The site on Inh, a protease inhibitor from Sphingomonas, poses a mixed chemical problem. Its loops expose backbone polar groups and acidic side chains, which need new partners when they lose their water, while nonpolar side chains lie close by. A nanobody has to accommodate both in one pose. The structures and binding effects described here are all computed, and none has been measured.

The target sequence is: MMRARVMAIASVTAILAVQAATGQSGADVTAFAGHWQVAGVAVGDGGVQALADNDPSFMGKRLTFSRARLAWDRPQATHDACSNPQFMRVDKPAPAELRAQLRKLGMPRPTTFAIKCRSGNWGPADNPVVFRGAGGVLALPWYDGGMLKLVRR

The starting nanobody is: QGQLVESGGGLVQPGGSLRLSCADAGDKFSKSAAAWYRQAPGKERELVARIAYDGTTYYADFVKGRFTISRDNAKSTLYLQMNSLKPEDTAMYYCARRSPPSEGEGSKTYWGQGTRVTVSA

Predicted structure:
């Protein structure tokens, strides 16, 4: 008579395990989705320096990231927008020059994510990336050798 | 690959004008900062003017008002219009641009070979 009660408990456990598996890709989008503001600019080394560290042309500008797109809140000269972005973790260290800029921004050991757009462009590179640091801070390589520090608003 | 080729230099009298050109065969010309530098004999290379990816221009104090930097993205060409030339403008003029960073390396600066400008009576 005691063995019939044990089979009912096992059925409930199996149902709960199935529900836990559905959030994996939503968590990646949730890590990036939101309203962001430029809180820092770090410029890499080089001959043509069209930006300065904490350049006022970027400081305080806002971006909105969602499952549907990555975009600046106000129009930019290049009209960058990324439709239906996918974020894929990259298990390689950032290039040496980018690591120097990341250190300037207080992000010496970030996680790198490649960005794949269904359509549109996102920044100057053919293969755009974003760096994620402690506390959910982002760093975004941008035009003219600039690296943009993004904080949630 | 970016290869930068300057042209338009030469001998000109004080008060004269020249237009320098810099042809860029590389990708992403319109998405890169570009600049003109000059180097007179015995001096260090110095910035003359630059243009940002968004078209914003900057000029060194000594050339402001006399020179105009511009570019034609359809032709991948950078220009420097030089007016009211003075003997002290005599120098080798170089164009330069910054490449976008790539997955495997940071942003690089590419330089041309230079074009000579001589301002002499």
């Amino acid at each position: 008579m005691m063995r019939a009660r044990v089979m009912a408990i096992a059925s409930v456990t199996a149902i709960l395990a199935v529900q836990a598996a559905t959030g994996q890709s939503g968590a990646d989008v949730t890590a990036f989705a939101g309203h962001w503001q430029v809180a820092g600019v770090a410029v890499g080394d080089g001959g043509v320096q069209a930006l300065a560290d904490n350049d006022p042309s970027f400081m305080g500008k806002r971006l909105t990231f969602s499952r549907a797109r990555l975009a600046w809140d106000r129009p930019q000269a290049t009209h960058d927008a990324c439709s239906n972005p996918q974020f894929m973790r990259v298990d390689k260290p950032a290039p040496a020059e980018l690591r120097a800029q990341l250190r300037k921004l207080g992000m010496p050991r970030p996680t790198t994510f490649a960005i794949k757009c269904r359509s549109g462009n996102w920044g100057p590179a053919d293969n755009p990336v974003v760096f994620r640091g402690a506390g959910g801070v982002l760093a975004l390589p941008w035009y003219d050798g600039g690296m943009l520090k993004l904080v949630r608003r | 690959q970016g290869q930068l080729v300057e042209s338009g230099g030469g001998l000109v009298q004080p008060g004269g004008s020249l237009r320098l050109s810099c042809a860029d065969a590389g990708d992403k010309f319109s998405k890169s900062a570009a600049a003109w530098y000059r180097q007179a004999p015995g001096k260090e290379r110095e910035l003359v003017a630059r243009i940002a990816y968004d078209g914003t221009t900057y000029y060194a104090d000594f050339v402001k008002g006399r020179f105009t930097i511009s570019r034609d993205n359809a032709k991948s060409t950078l220009y420097l219009q030089m007016n009211s030339l003075k003997p002290e403008d005599t120098a080798m003029y170089y164009c330069a641009r910054r490449s976008p960073p790539s997955e495997g390396e940071g942003s690089k600066t590419y330089w041309g070979q230079g074009t000579r400008v001589t301002v002499s009576a």

Numbering runs sequentially along each chain, with no antibody scheme. At the outset, the binder's CDR1 and CDR2 meet target Asp144, while CDR3 reaches the target's Gly44 to Val48 loop and the helix bearing Glu97 and Leu98. Each design is built on the best so far, which I call the reference.

We begin with Ala52Tyr/Arg98Lys/Glu103Ala. In CDR3, Arg98 hydrogen bonds to the backbone of target Gly44, Asp45 and Val48 and pairs with Glu97, while Glu103 grazes target Pro95. Ala52, in CDR2, just reaches target Ala50 and Asp144. This variant is likely to bind far less avidly than the reference. No credible complex emerges. Lysine probably cannot reproduce arginine's spread of hydrogen bonds, though a bulky residue 52 could also be responsible.

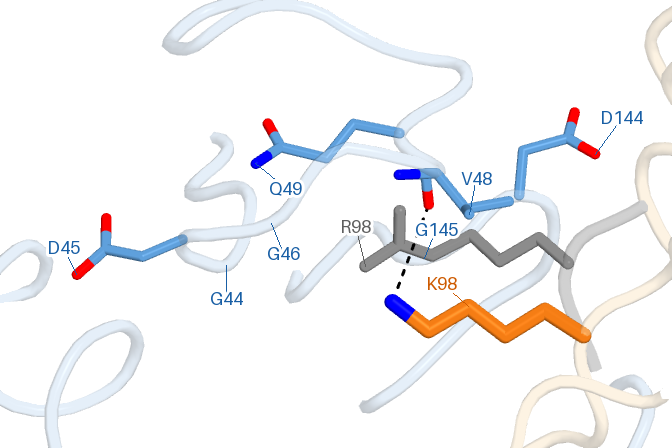
Arg98Lys is shown near target Asp45, Val48 and Asp144, with the old side chain gray, the new one orange and target residues blue. In every panel, a dashed line is a polar contact in that particular model; a bond that most other predictions lack is treated as absent in the text.

Pro101Ala changes a CDR3 proline that rests against target Leu98. My read of the prediction is that there is probably no real difference. Alanine keeps the Leu98 contact, so the ring seems dispensable in this setting. The reference keeps its proline.

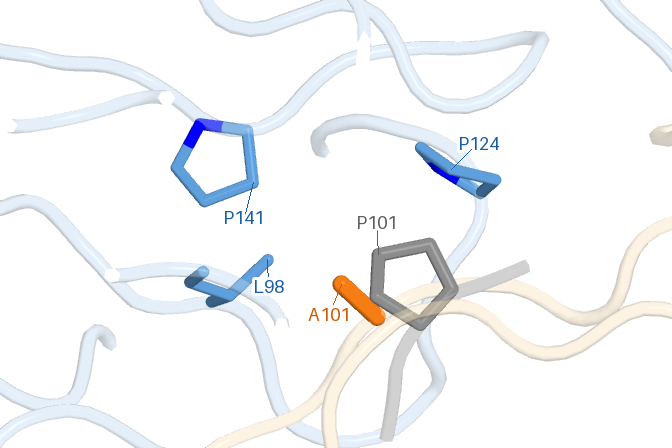
Pro101Ala is shown with target Leu98, Pro124 and Pro141.

In Tyr53Phe/Gly104Tyr, the original CDR2 tyrosine lies against target Thr78, Tyr143 and Asp144, with a backbone hydrogen bond to the aspartate, and Gly104 skims target Pro95. With both substitutions in place, predicted binding stays level. Phe53 preserves those contacts, suggesting that the hydroxyl matters little. Tyr104 meets target Lys92 and binder Arg98 adds a bond to the backbone of target Gly46, without net benefit, so neither substitution is kept.

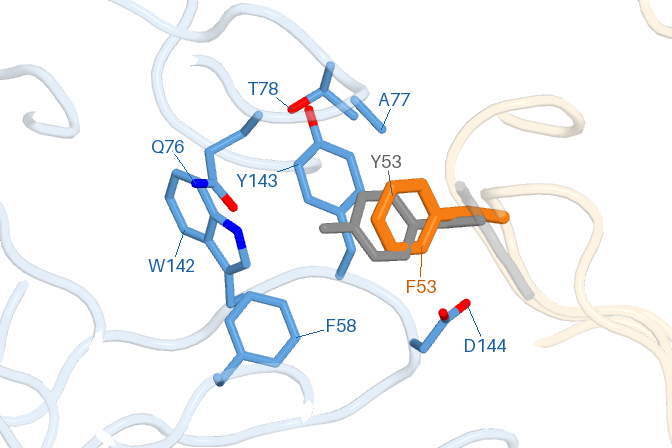
Tyr53Phe is shown beside target Thr78, Tyr143 and Asp144.

Tyr53His/Asp54Ala/Gly104Glu alters the same two residues along with Asp54, which brushes target Ala77. Binding is expected to increase relative to the reference. His53 retains the tyrosine's contacts and adds a side-chain hydrogen bond to target Asp144, while Ala54 and Glu104 remain peripheral. That bond is a plausible cause, although the three substitutions are not separated. This design becomes the reference.

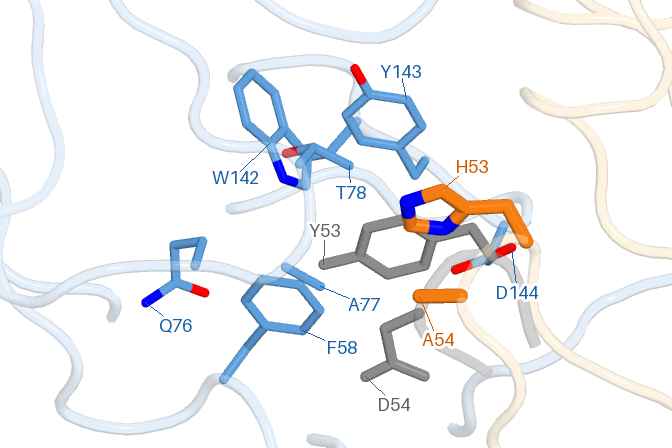
Tyr53His and Asp54Ala are shown with target Ala77, Thr78, Tyr143 and Asp144.

Ala96Glu replaces a residue at the base of CDR3 that only just meets target Val48. If it is engineered in, the target is predicted to find the binder a looser partner. Glu96 presses on target Gly47 and Val48 and bonds to the Val48 backbone, but the binder's framework Tyr37 loses its bond to Gly47. I suspect that tucking a carboxylate beside a valine costs more than it returns.

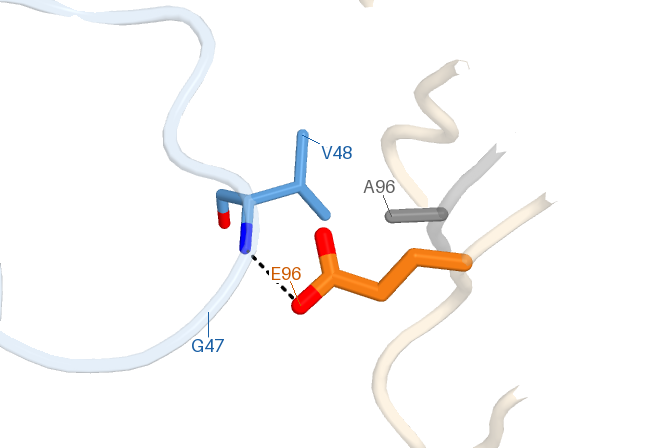
Ala96Glu is shown against target Gly47 and Val48.

Ser32Val/Ala34Trp/Glu104Asp involves marginal contacts: Ser32 and Ala34 of CDR1 with target Asp144 and Val48 respectively, and Glu104 with target Lys92 and Pro95. Computed binding comes out about equal to the reference, which stands. The new residues stay marginal. CDR3 gains packing on target Ala114, Ala125 and Asn127 and loses some on Val48, perhaps an even trade.

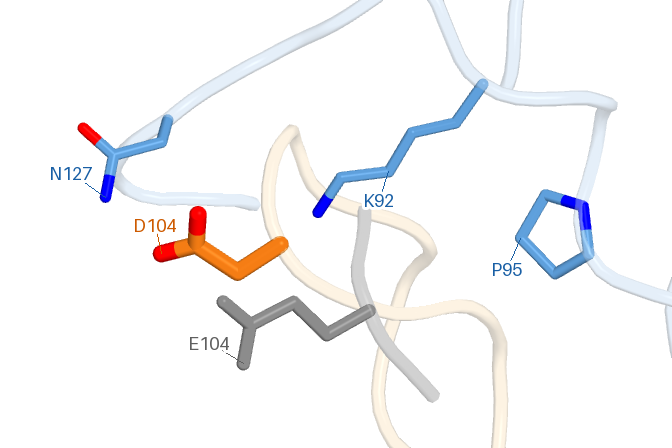
Glu104Asp is shown with target Lys92, Pro95 and Asn127.

Ser102Thr adds a methyl group to a CDR3 residue in glancing contact with target Pro95. The variant is likely to bind about as well as the reference. Threonine is just as loosely engaged, so the methyl presumably finds little to do, and it is not carried forward.

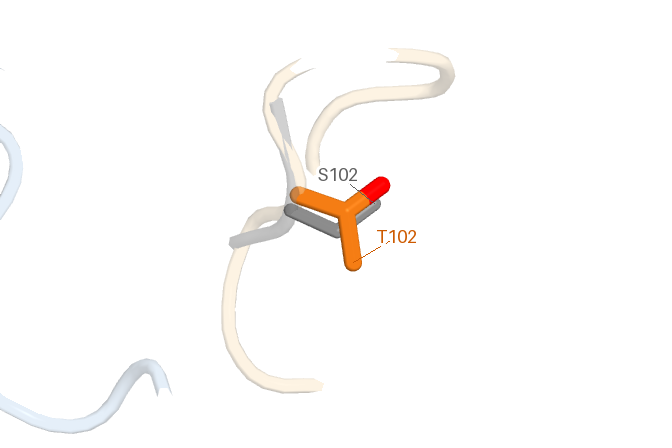
Ser102Thr is shown with no target residue close enough to draw.

Next comes Ser32Tyr/Ala33Trp/Glu103Leu. Ser32 skirts target Asp144, Ala33 sits against it, and Glu103 now rests on target Val129. Here the prediction reads as a probable large loss in affinity. Tyr32 spreads over target Pro124 and Tyr143 to Gly145, Trp33 adds target Ala50, and Leu103 adds target Ala94 and Thr112. However, binder Lys28 loses its salt bridge to target Asp126, Lys31 its packing on Pro124, and Tyr37 its bond to Gly47. The large rings may be displacing CDR1.

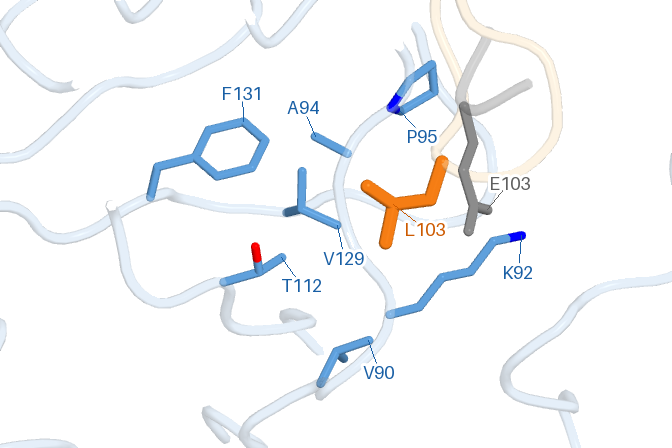
Glu103Leu is shown among target Ala94, Thr112, Val129 and Phe131.

His53Pro/Glu105Arg changes the histidine bonded to target Asp144 and a CDR3 glutamate at the fringe of target Pro95 and Glu97. With this pair in place, modelled binding falls steeply. The binder cannot be placed reliably. Proline has neither a backbone NH nor a side-chain donor to offer Asp144, which could explain the result, though Arg105 may contribute.

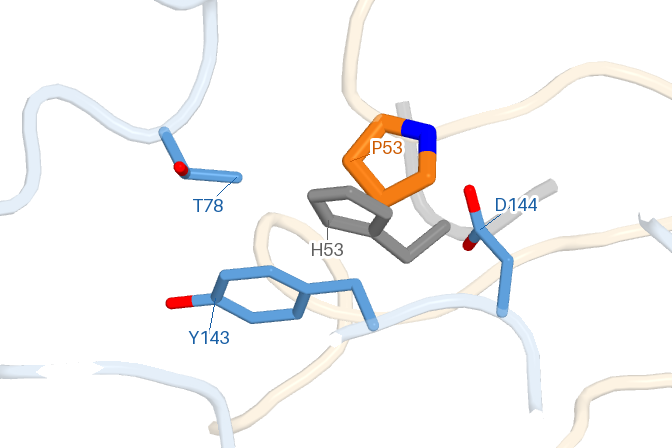
His53Pro is shown with target Thr78, Tyr143 and Asp144.

His53Tyr/Gly106Asp exchanges that histidine again, along with a CDR3 glycine lightly touching target Pro95, Glu97 and Leu98. Binding is expected to decrease greatly relative to the reference. Again there is no dependable structure. Since the starting binder accommodates Tyr53, I suspect Asp106, which restricts the loop and could put a negative charge near target Glu97.

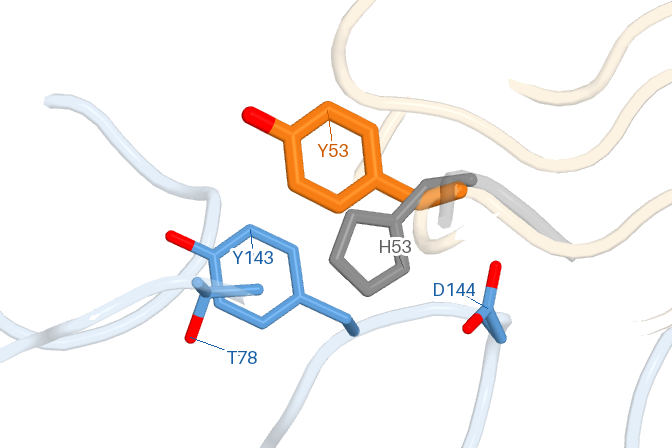
His53Tyr is shown with target Thr78, Tyr143 and Asp144.

Glu103Phe acts alone on the CDR3 residue lying against target Val129. With it built in, the target is predicted to find the binder a tighter partner. The ring settles among target Val90, Lys92, Pro93, Ala94, Pro95, Thr112, Val129 and Phe131. This largely nonpolar patch probably suits an aromatic ring better than a carboxylate, which makes Leu103 a less likely culprit in the earlier loss. Phe103 joins the reference.

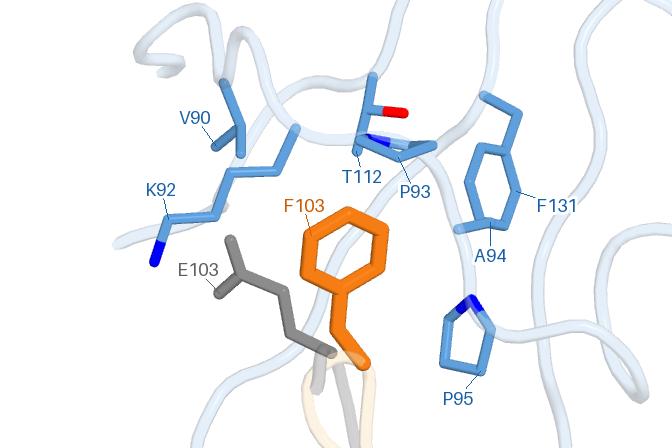
Glu103Phe is shown among target Val90, Ala94, Thr112 and Phe131.

Ala54Trp/Arg98Tyr/Glu105Met follows. In this reference, Arg98 bonds to the backbone of target Gly46 and leans on Val48, while Ala54 grazes target Ala77 and Glu105 grazes target Pro95 and Glu97. Computed binding comes out much weaker. Tyr98 contacts target Val48 and Gly145 without the hydrogen bond, Trp54 reaches target Leu51, Phe58 and Asp144, and Met105 finds no lasting partner. Both replacements of Arg98 accompany large losses, suggesting that its donors matter, though neither is tested alone.

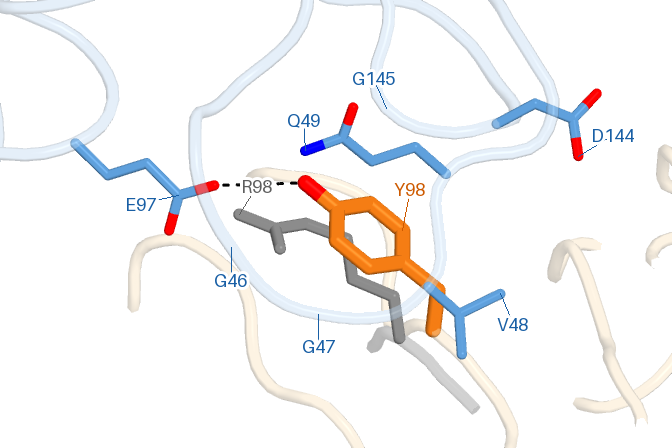
Arg98Tyr is shown with target Gly46, Val48 and Gly145.

In Ala52Met/His53Lys/Glu104Ile, the outgoing histidine bonds to target Asp144, the alanine borders target Ala50 and Asp144, and the glutamate skims target Pro95. The variant is likely to bind far less avidly than the reference. No trustworthy arrangement is found, so I can only guess at crowding at position 52 or loss of the flat ring at 53.

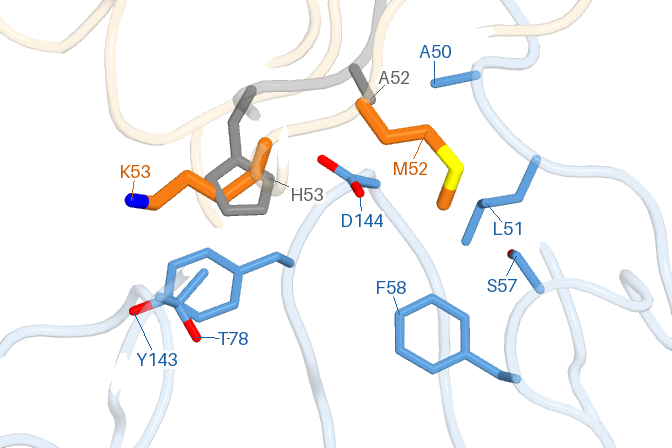
His53Lys and Ala52Met are shown with target Ala50, Thr78, Tyr143 and Asp144.

Ala33Thr/Thr109Arg changes a CDR1 alanine resting on target Gln49 and Asp144 and a CDR3 threonine at the edge of target Gly46 to Val48. My read of this prediction is a probable gain in affinity. Thr33 hydrogen bonds to both target Asp144 and the Ala50 backbone, Arg109 bonds to the backbone of target Gly46, and each contacts Val48. Binder Tyr37 and Arg98 also gain bonds to that loop's backbone. Both substitutions plausibly satisfy exposed polar groups, and they enter the reference together, their shares unresolved.

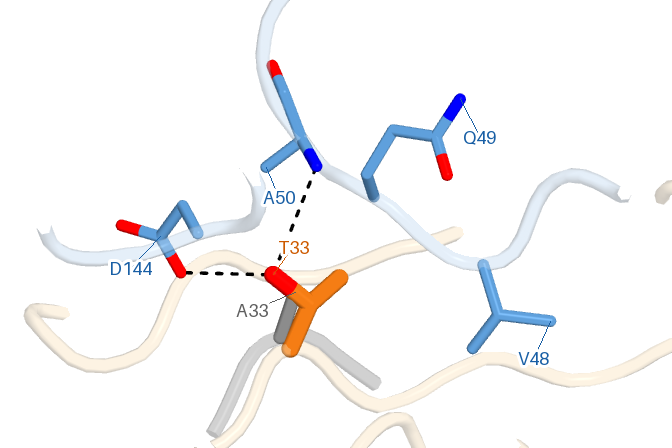
Ala33Thr is shown with target Val48, Gln49, Ala50 and Asp144.

Ala52Arg/Pro101Ala/Arg109Asp replaces the arginine just described, the alanine bordering target Ala50 and Asp144, and the proline, now against target Pro141. With these in place, predicted binding falls. Arg52 pairs with target Asp55 and bonds to Ser57 and the Ala50 backbone, while binder Thr33 loses its own Ala50 bond and some packing. Ala101 makes only faint contact, and Asp109 bonds to the backbone of target Gly47 and Val48. Disturbing Thr33 may outweigh the additions.

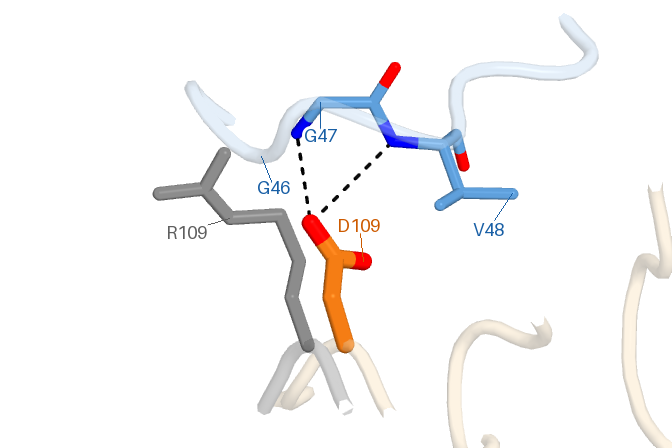
Arg109Asp is shown beside target Gly46, Gly47 and Val48.

Ala52Arg by itself changes only the small residue beside target Ala50 and Asp144. Binding is expected to decrease relative to the reference. Arginine again engages target Ala50, Asp55 and Ser57, and binder Thr33 again gives up its Ala50 bond and Val48 packing. This substitution is therefore enough to cause a predicted loss, apparently by competing with a well-placed neighbour.

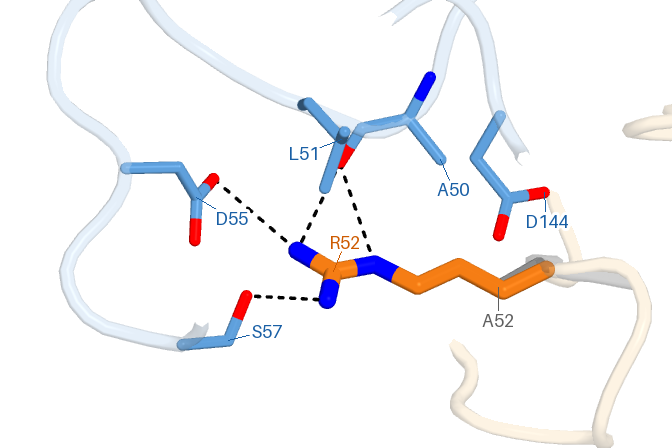
Ala52Arg is shown with target Ala50, Asp55 and Ser57.

Ala52Arg/Pro101Ala combines that substitution with removal of the proline ring lying on target Pro141. If both are introduced, the target is predicted to find the binder a much looser partner. Arg52 now pairs with target Asp144, binder Thr33 loses its Ala50 bond, and Ala101 merely brushes the surface. The contacts do not clearly explain why this fares worse than the version that also carries Asp109.

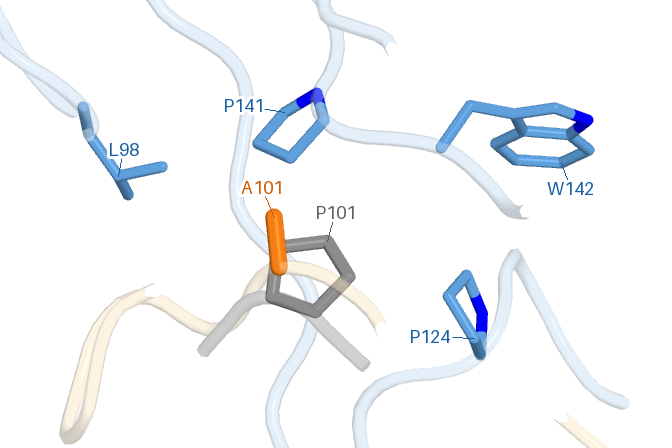
Pro101Ala is shown with target Leu98, Pro124, Pro141 and Trp142.

Ala52Arg/Ser99Thr changes the same alanine and a CDR3 serine with no persistent target contact. Modelled binding comes out far weaker than for the reference. Thr99 also stays clear of the target, Arg52 pairs with target Asp144, and binder Thr33 loses its Ala50 bond and its packing on target Val48 and Gln49. Interference with Thr33 again seems likely, but any added cost of Thr99 is not evident in its contacts.

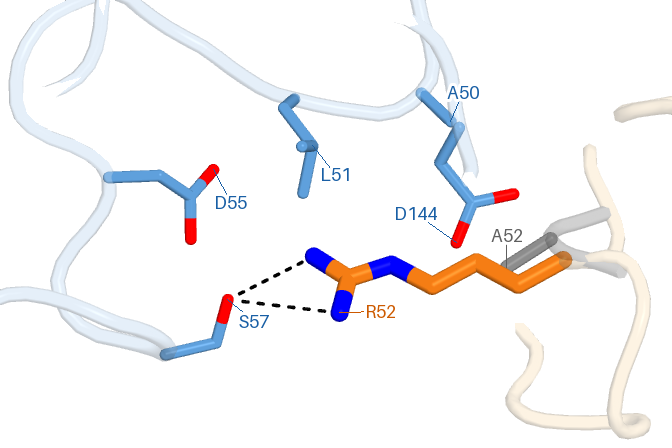
Ala52Arg is shown with target Ala50, Ser57 and Asp144.

The best design overall is thus Ala33Thr/Tyr53His/Asp54Ala/Glu103Phe/Gly104Glu/Thr109Arg. It is predicted to bind far better than the starting nanobody, with moderate confidence in the modelled interface.

Its sequence is: QGQLVESGGGLVQPGGSLRLSCADAGDKFSKSTAAWYRQAPGKERELVARIAHAGTTYYADFVKGRFTISRDNAKSTLYLQMNSLKPEDTAMYYCARRSPPSFEEGSKRYWGQGTRVTVSA

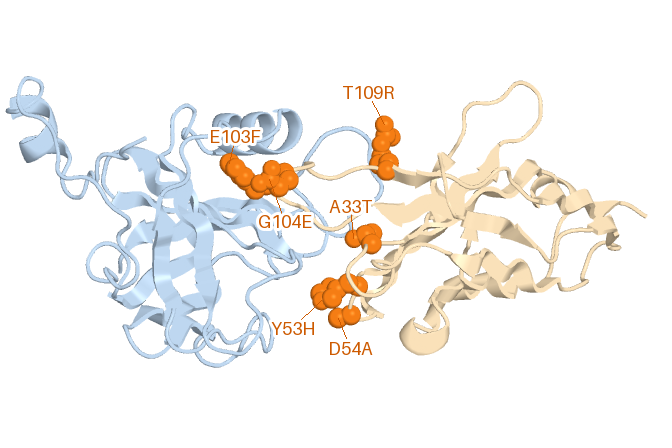
The final complex is shown with the target pale blue, the binder pale orange and the side chains that differ from the start as orange spheres.

For this target, the predictions favor hydrogen-bond donors along the exposed backbone from Asp45 to Ala50, supplied by binder Thr33, Tyr37, Arg50, Arg98 and Arg109, with close packing around target Val48. At target Asp144 they favor compact polar partners, threonine at binder position 33 and histidine at 53, although each arrives with other substitutions. The one isolated gain is phenylalanine at binder position 103, against the nonpolar patch around target Val90, Val129 and Phe131. Binder Lys28 and Lys108 complete the interface through salt bridges to target Asp126 and Glu97.

In the binder, the predictions argue against arginine at 52 and glutamate at 96, where alanine fares better. Less directly, they disfavor other bulky residues at 52, large rings at 32 and 33, proline or lysine at 53, aspartate at 106 and replacement of Arg98. Added contacts repeatedly fail to improve predicted binding when they displace established hydrogen bonds to the target's backbone.